# Shaping a nanobody interface against an archaeal cupin

The starting design was a nanobody (VHH) docked against a cupin domain-containing protein from Archaea. No binder described here was made or assayed; all structures and outcomes were computed.

Target sequence: MEDVVVVRKGESKKTINLGAGPIRLLAKSETLEGMTVEIEPGKGIPKVYSHEGEEIRIVLEGEIEVEVSGKKYLLKQGDVMWQKSKLLHKIRNPGKKKAVYFSVDIPPSLEW

Starting design: EVQLVESGGGLVQAGGSLRLSCVASGIIISKHVLAWYRQPPGNERDWVATIGGDETLYADSVKGRFTVSRDNAKNTLYLQMNSLEPEDTATYYCWDLKFDIWGQGTLVTVSS

The two are predicted to dock like this:
């Protein structure tokens, strides 16, 4: 069992596409799950469930709009957002160029 | 245990319509992100449509012809396929994001 894993830029352990751009699953342990998400202009990630825990995200490129419990937050490149995962949220790209963010969920939310 | 079971496939003439069903057990479909994929004969699986919350996304090749929907009381995901073309011939699968679980598929054959 390796104690260190490196995932190179553009690579992933698994890539999912739900129609809004690739979701790249990068790392998962018992305690955390890391991913990058690309969102095409004008599109959004459909997310309808809440889960226990926390998540933190940083915008790497472009901008994203995050709606949490009915309130909208615009995050630009370099901005960081933390939230409790119980709060329902929806993320979209309101811009005209690709958006990319990196996210960590604590604990993991997907069974991959 | 999570299960997805597709049904409703069959032989249909070009221009016709067909509705596929995906009955879910072990999950509550209104709380999940689900998708339809299709695998044409001799080809890889292609993404068709995604539903999560009140958002739906469609592949360009099916926009305006296919509609994804849910019946939460029956825990069933639907794919309404109209104006079918021979290139829509494929095995259709439903898929759950959280658990990475596929159904067995249902075959749709569109004849000219």
């Amino acid at each position: 069992m390796e104690d260190v894993v490196v995932v190179r830029k553009g690579e992933s352990k698994k890539t999912i596409n739900l129609g809004a751009g690739p979701i790249r699953l990068l790392a998962k342990s018992e305690t955390l799950e890391g991913m990058t998400v690309e969102i095409e202009p004008g599109k959004g990630i459909p997310k309808v469930y809440s889960h226990e825990g926390e998540e933190i995200r940083i915008v790497l490129e472009g901008e994203i709009e995050v709606e949490v419990s009915g309130k909208k937050y615009l995050l630009k490149q370099g901005d960081v957002m933390w939230q409790k995962s119980k709060l329902l949220h929806k993320i979209r790209n309101p811009g005209k160029k690709k958006a990319v963010y990196f996210s960590v969920d604590i604990p993991p939310s997907l069974e991959w | 245990e999570v299960q997805l079971v597709e049904s409703g496939g069959g032989l249909v003439q070009a221009g016709g319509s067909l509705r596929l069903s995906c009955v879910a057990s072990g999950i509550i479909i209104s709380k999940h992100v689900l998708a339809w994929y299709r695998q044409p004969p001799g080809n890889e699986r292609d993404w068709v449509a995604t539903i999560g919350g009140d958002e739906t996304l469609y592949a360009d090749s099916v926009k305006g012809r296919f509609t994804v929907s849910r019946d939460n009381a029956k825990n069933t995901l639907y794919l309404q396929m109209n104006s079918l073309e021979p290139e829509d011939t494929a095995t259709y699968y439903c898929w759950d994001l959280k658990f990475d679980i596929w159904g067995q598929g249902t075959l749709v054959t569109v004849s000219s």

Residues are numbered sequentially along each chain, not by an antibody scheme. The binder's V33, W47, T50 and W95 gathered around target L18, while Y37 and T50 hydrogen-bonded to the backbone of target N17 and L18, respectively. In CDR2, E55 and L57 lay against target P46, and E55 formed a salt bridge with target K90. CDR3 reached target I16 and the C-terminal tail, and its D100 paired with target K14.

Each trial modified the incumbent, the best design up to that point. Replacements always refer to the binder.

1. Under H32N/G52F/E55D/T56I, predicted binding was severely impaired. No reliable pose emerged, and the starting design stayed. H32 in CDR1 and T56 in CDR2 had made no steady contact, while G52 had grazed target P46. Phenylalanine may have crowded that proline, or the shorter aspartate may have fallen short of target K90, but the effects could not be separated.

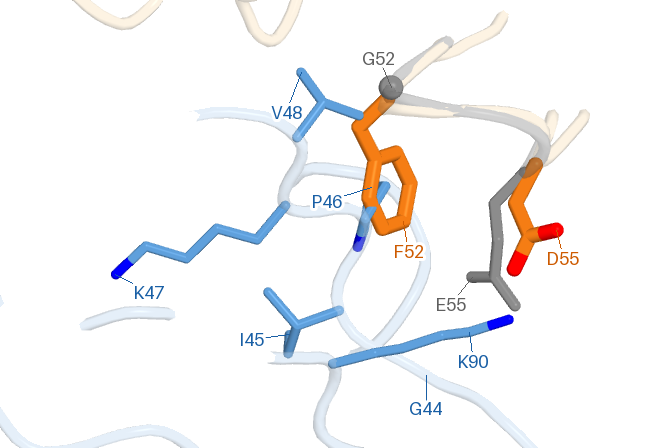
E55D and G52F overlaid on the incumbent's pose near target P46 and K90, with old side chains gray, new ones orange and target residues blue. These views use one predicted model apiece and draw its polar contacts as dashes; the discussion ignores those that don't recur across predictions.

2. The G52A/D54Q/E55D/F99I mutant looked like a long step backward in the model and was discarded. Again the pose was uncertain. D54 had lacked a steady partner, and F99 in CDR3 had rested on target E111. Sharing E55D and the loss of G52 with trial 1 made those changes suspects, though neither was tested alone.

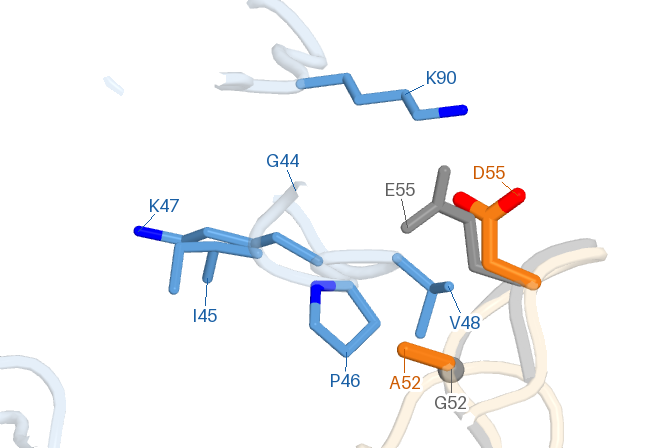
E55D and G52A overlaid on the incumbent's pose near target P46, K47 and K90.

3. Benchmarked against the incumbent, F99V ranked about equally for predicted binding and was not adopted. Valine packed against target E111 as phenylalanine had, suggesting that this contact needed no aromatic ring.

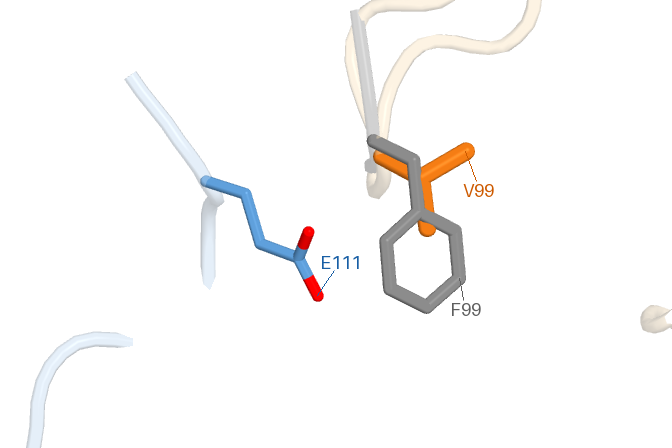
F99V beside target E111.

4. With T50Y, modelled binding was impaired, so threonine stayed. This CDR2 residue had both packed against target L18 and hydrogen-bonded to its backbone. The longer tyrosine instead reached target P46 and the G44 backbone, and framework W47 also lost its contact with L18. The new interactions apparently did not repay the looser grip on that leucine.

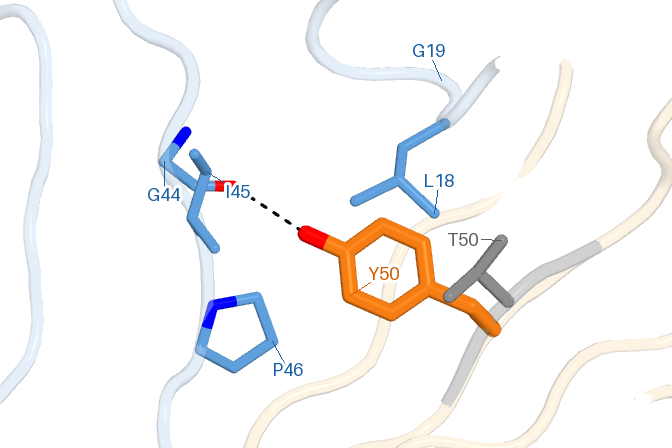
T50Y with target L18, G19, G44 and P46.

5. The K31N/L57Y/L97Y/F99V mutant looked like an improvement in the model and became the incumbent. In CDR3, leucine 97 had touched target I16 and L110; tyrosine added L18 and W112, with a hydrogen bond from its own backbone to W112. Binder D100 also settled against that tryptophan. N31 packed on target Y49, which lysine had only brushed, while Y57 kept target P46 but lost G19, and V99 still met target E111. Broader hydrophobic contact at position 97 was a plausible cause, although this trial did not isolate it.

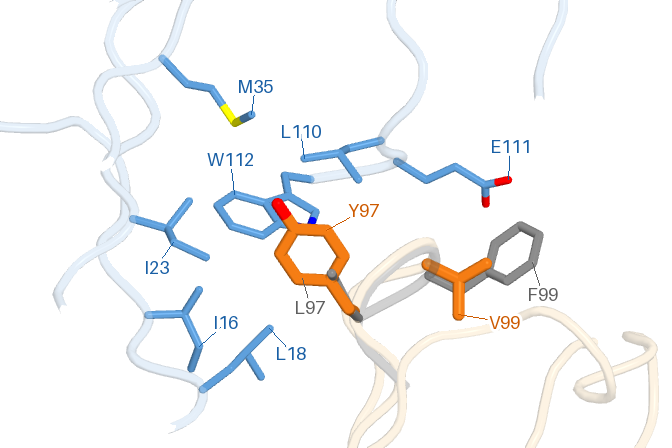
L97Y and F99V with target I16, L18, L110, E111 and W112.

6. Against the new incumbent, E55W ranked far lower for predicted binding and was rejected. Glutamate had bonded to the backbone of target K47 and paired with target K90. Tryptophan left no dependable pose to inspect, so either its bulk or the loss of those polar contacts could have been responsible.

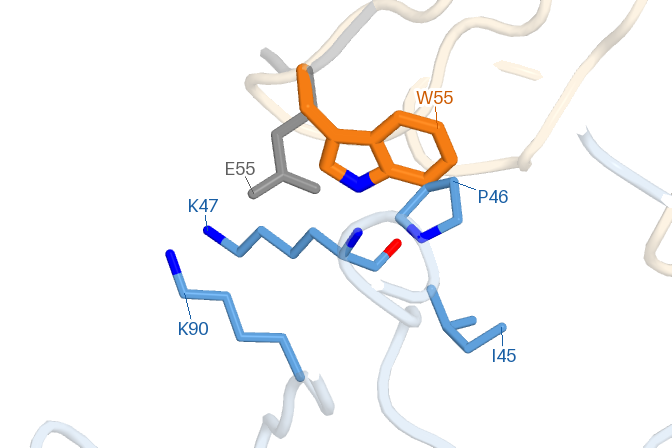
E55W overlaid on the incumbent's pose near target P46, K47 and K90.

7. Under D100N, predicted binding was improved, and the replacement was kept. Asparagine gave up the salt bridge with target K14 but still packed against target W112. A neutral amide may have sat more comfortably near the acidic end of the target chain. Contacts also shifted elsewhere: binder D54 paired with target K90, and E55 left the target K47 backbone to pack on G44 and P46. Binder N31 and Y37 lost their contacts with target Y49 and N17, so the gain was not necessarily local.

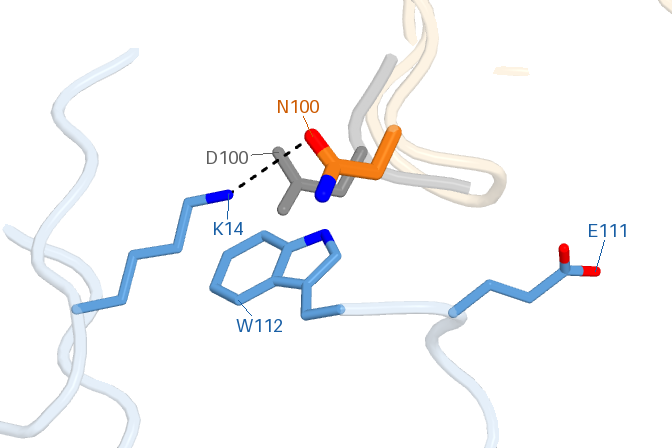
D100N with target K14, E111 and W112.

8. The G53I mutant looked like a step backward in the prediction and was set aside. Glycine had grazed target K47; isoleucine also brushed target Y49 and L88 without packing firmly, and binder E55 lost target G44. A branched side chain may have disturbed the CDR2 turn while burying little surface.

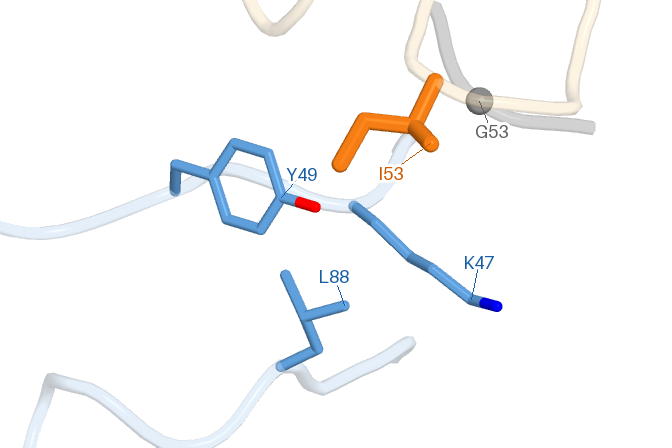
G53I with target K47, Y49 and L88.

9. Compared with the incumbent, N31K/A35P/G52D/G53L ranked far lower in computed binding and was dropped. No credible pose was found. The original residues had made only glancing contacts: N31 with target Y49, A35 with target L18, and the glycines around target P46 and K47. Proline could have disrupted the strand at position 35, and replacing both glycines could have strained CDR2, but no single cause was established.

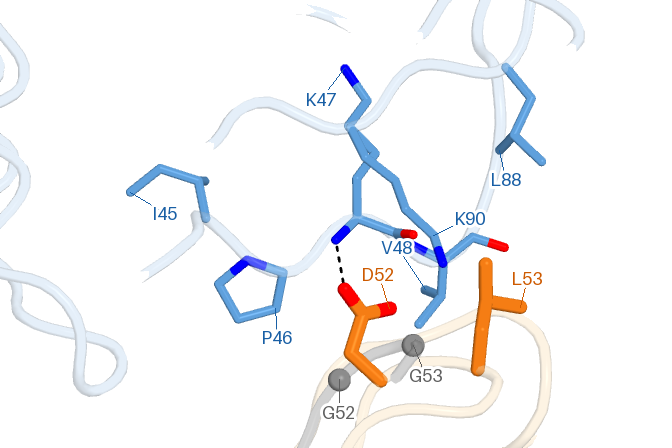
G52D and G53L near target P46, K47, L88 and K90.

10. With Y97W, predicted binding was sharply impaired, and tyrosine was retained. Tryptophan preserved the contacts with target L18, L110 and W112, including the backbone hydrogen bond, and added target I16 and I23. Binder W95 gained target L18, while E55 lost target G44. The contacts did not explain so large a decline, although the bigger ring may have fitted with strain.

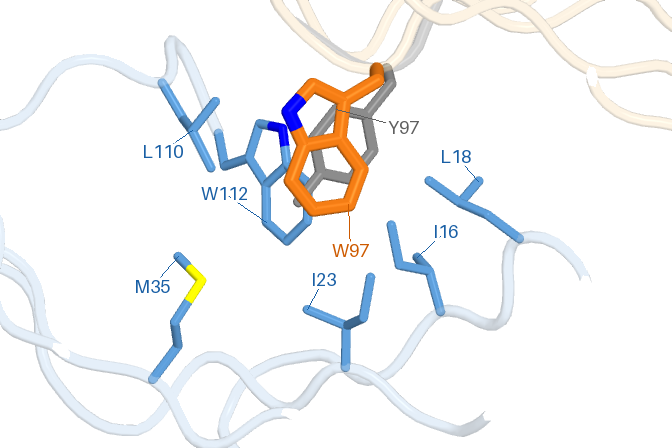
Y97W among target I16, L18, I23, L110 and W112.

11. The V33A mutant looked essentially unchanged in the model, and valine stayed. This CDR1 residue had packed against target P46, whereas alanine only skimmed target L18, P46 and K47. The valine contact therefore seemed to contribute little.

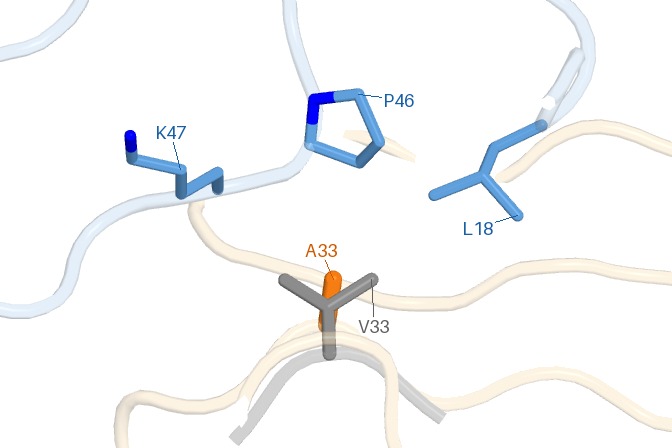
V33A with target L18, P46 and K47.

12. Set against the incumbent, I28D/N31R/G52F/Y97L ranked far lower for predicted binding and was discarded. The model could not place it with confidence. I28 had no steady partner, N31 and G52 had made light contacts, and Y97 had bridged target L18 and the tail. Losing that ring may have mattered, but G52 had also been replaced, as in every multiple mutant that had lost its pose.

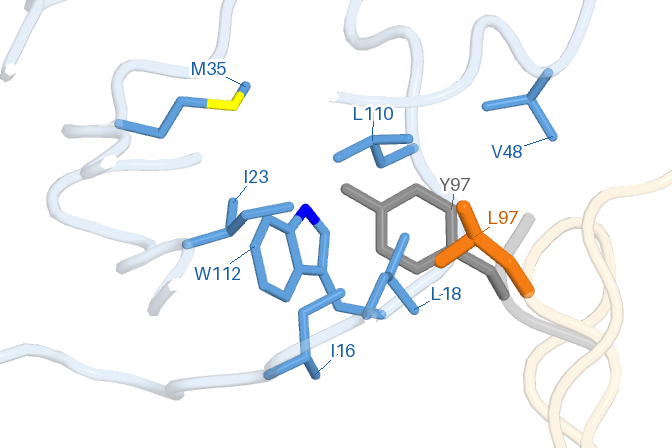
Y97L among target I16, L18, L110 and W112.

13. Under N100R, modelled binding was greatly impaired, so asparagine stayed. Its packing against target W112 gave way to an unresolved pose. Arginine may have been too long for the site, and it would have brought positive charge close to target K14.

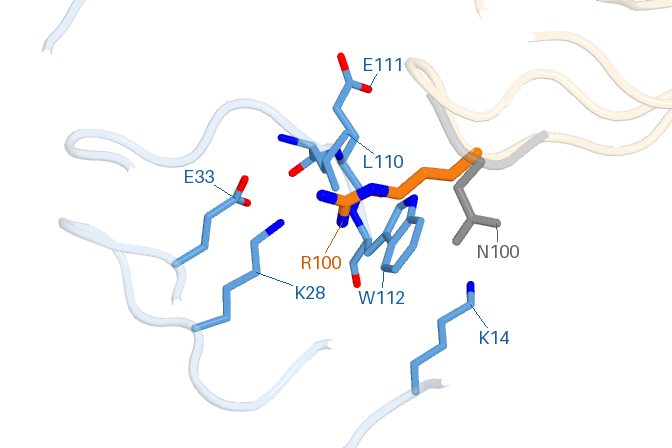
N100R overlaid on the incumbent's pose near target K14, E111 and W112.

14. The E55I mutant looked like a step forward in the prediction and became the incumbent. Glutamate had by then been packing on target G44 and P46 without its earlier salt bridge. Isoleucine kept both contacts, although binder D54 lost its pairing with target K90. A compact hydrophobic group presumably suited the proline surface better than a charged one. In hindsight, this pointed to bulk as the trouble with E55W.

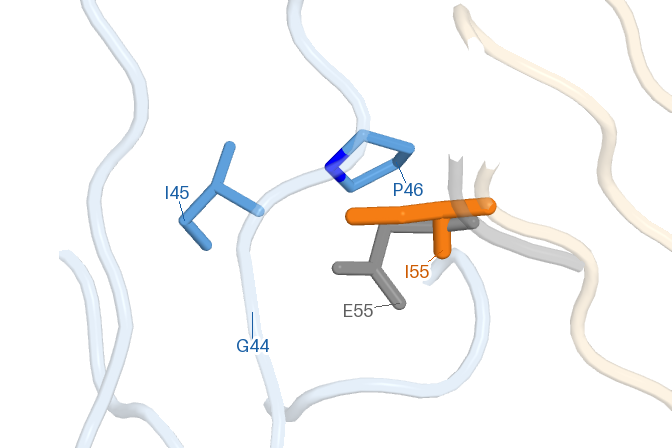
E55I against target G44, I45 and P46.

15. Benchmarked against this incumbent, N100Y ranked far lower for predicted binding and was rejected. Asparagine, now hydrogen-bonded to target K14, had also packed on target W112; tyrosine yielded no trustworthy pose. Since large residues had fared badly here whether charged or neutral, limited space seemed the likeliest explanation.

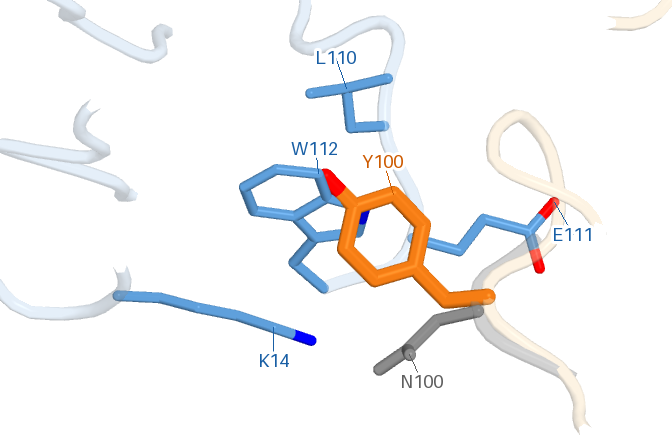
N100Y overlaid on the incumbent's pose near target K14, L110 and W112.

16. With Y97F, predicted binding was preserved, and the incumbent remained. Phenylalanine matched tyrosine's packing on target L18, I23, L110 and W112 and kept the backbone hydrogen bond. Binder V33 gained contact with target K47, and K98 bonded to the target S109 backbone, without net benefit. The tyrosine hydroxyl appeared dispensable.

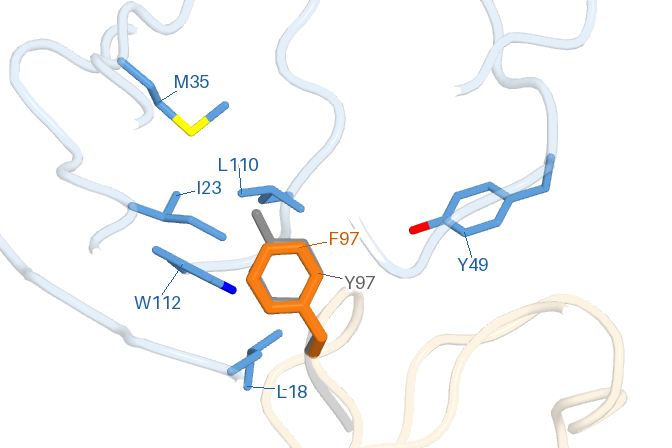
Y97F among target L18, I23, L110 and W112.

The best design overall came from trial 14 and carried K31N/E55I/L57Y/L97Y/F99V/D100N. Its predicted binding was far better than that of the start, and its interface was modelled with confidence.

Final design: EVQLVESGGGLVQAGGSLRLSCVASGIIISNHVLAWYRQPPGNERDWVATIGGDITYYADSVKGRFTVSRDNAKNTLYLQMNSLEPEDTATYYCWDYKVNIWGQGTLVTVSS

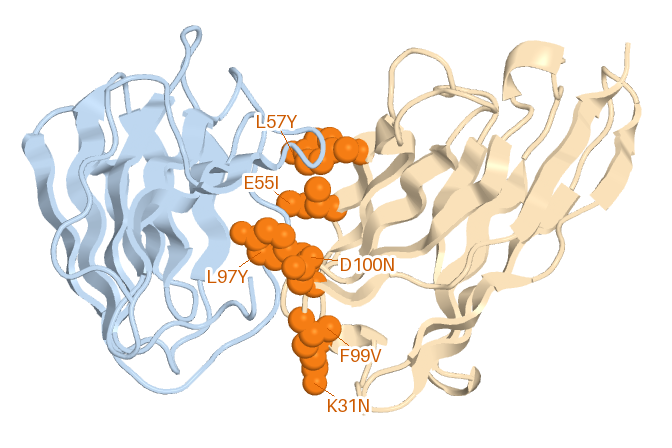
The final complex, with the target pale blue, the binder pale orange and side chains differing from the start shown as orange spheres.

The predictions favor a binder that encloses target L18 while holding both the P46 loop and the C-terminal tail. Around L18, they support a small hydrogen-bonding threonine at position 50 beside W47, with W95 covering target I16. At the P46 loop, they favor a compact hydrophobe such as isoleucine at 55; nearby Y57, never tested alone, lay across target G19, A20 and K43 and bonded to the G44 backbone. At the tail, they favor tyrosine or phenylalanine at 97, with K98 bonded backbone to backbone with target E111, and a small neutral amide at 100 between target K14 and W112. Positions 33 and 99 tolerated smaller side chains, and the starting salt bridges proved expendable. The predictions argue against tryptophan at 55 or 97, large residues at 50 or 100, and replacing G53 or, less certainly, G52.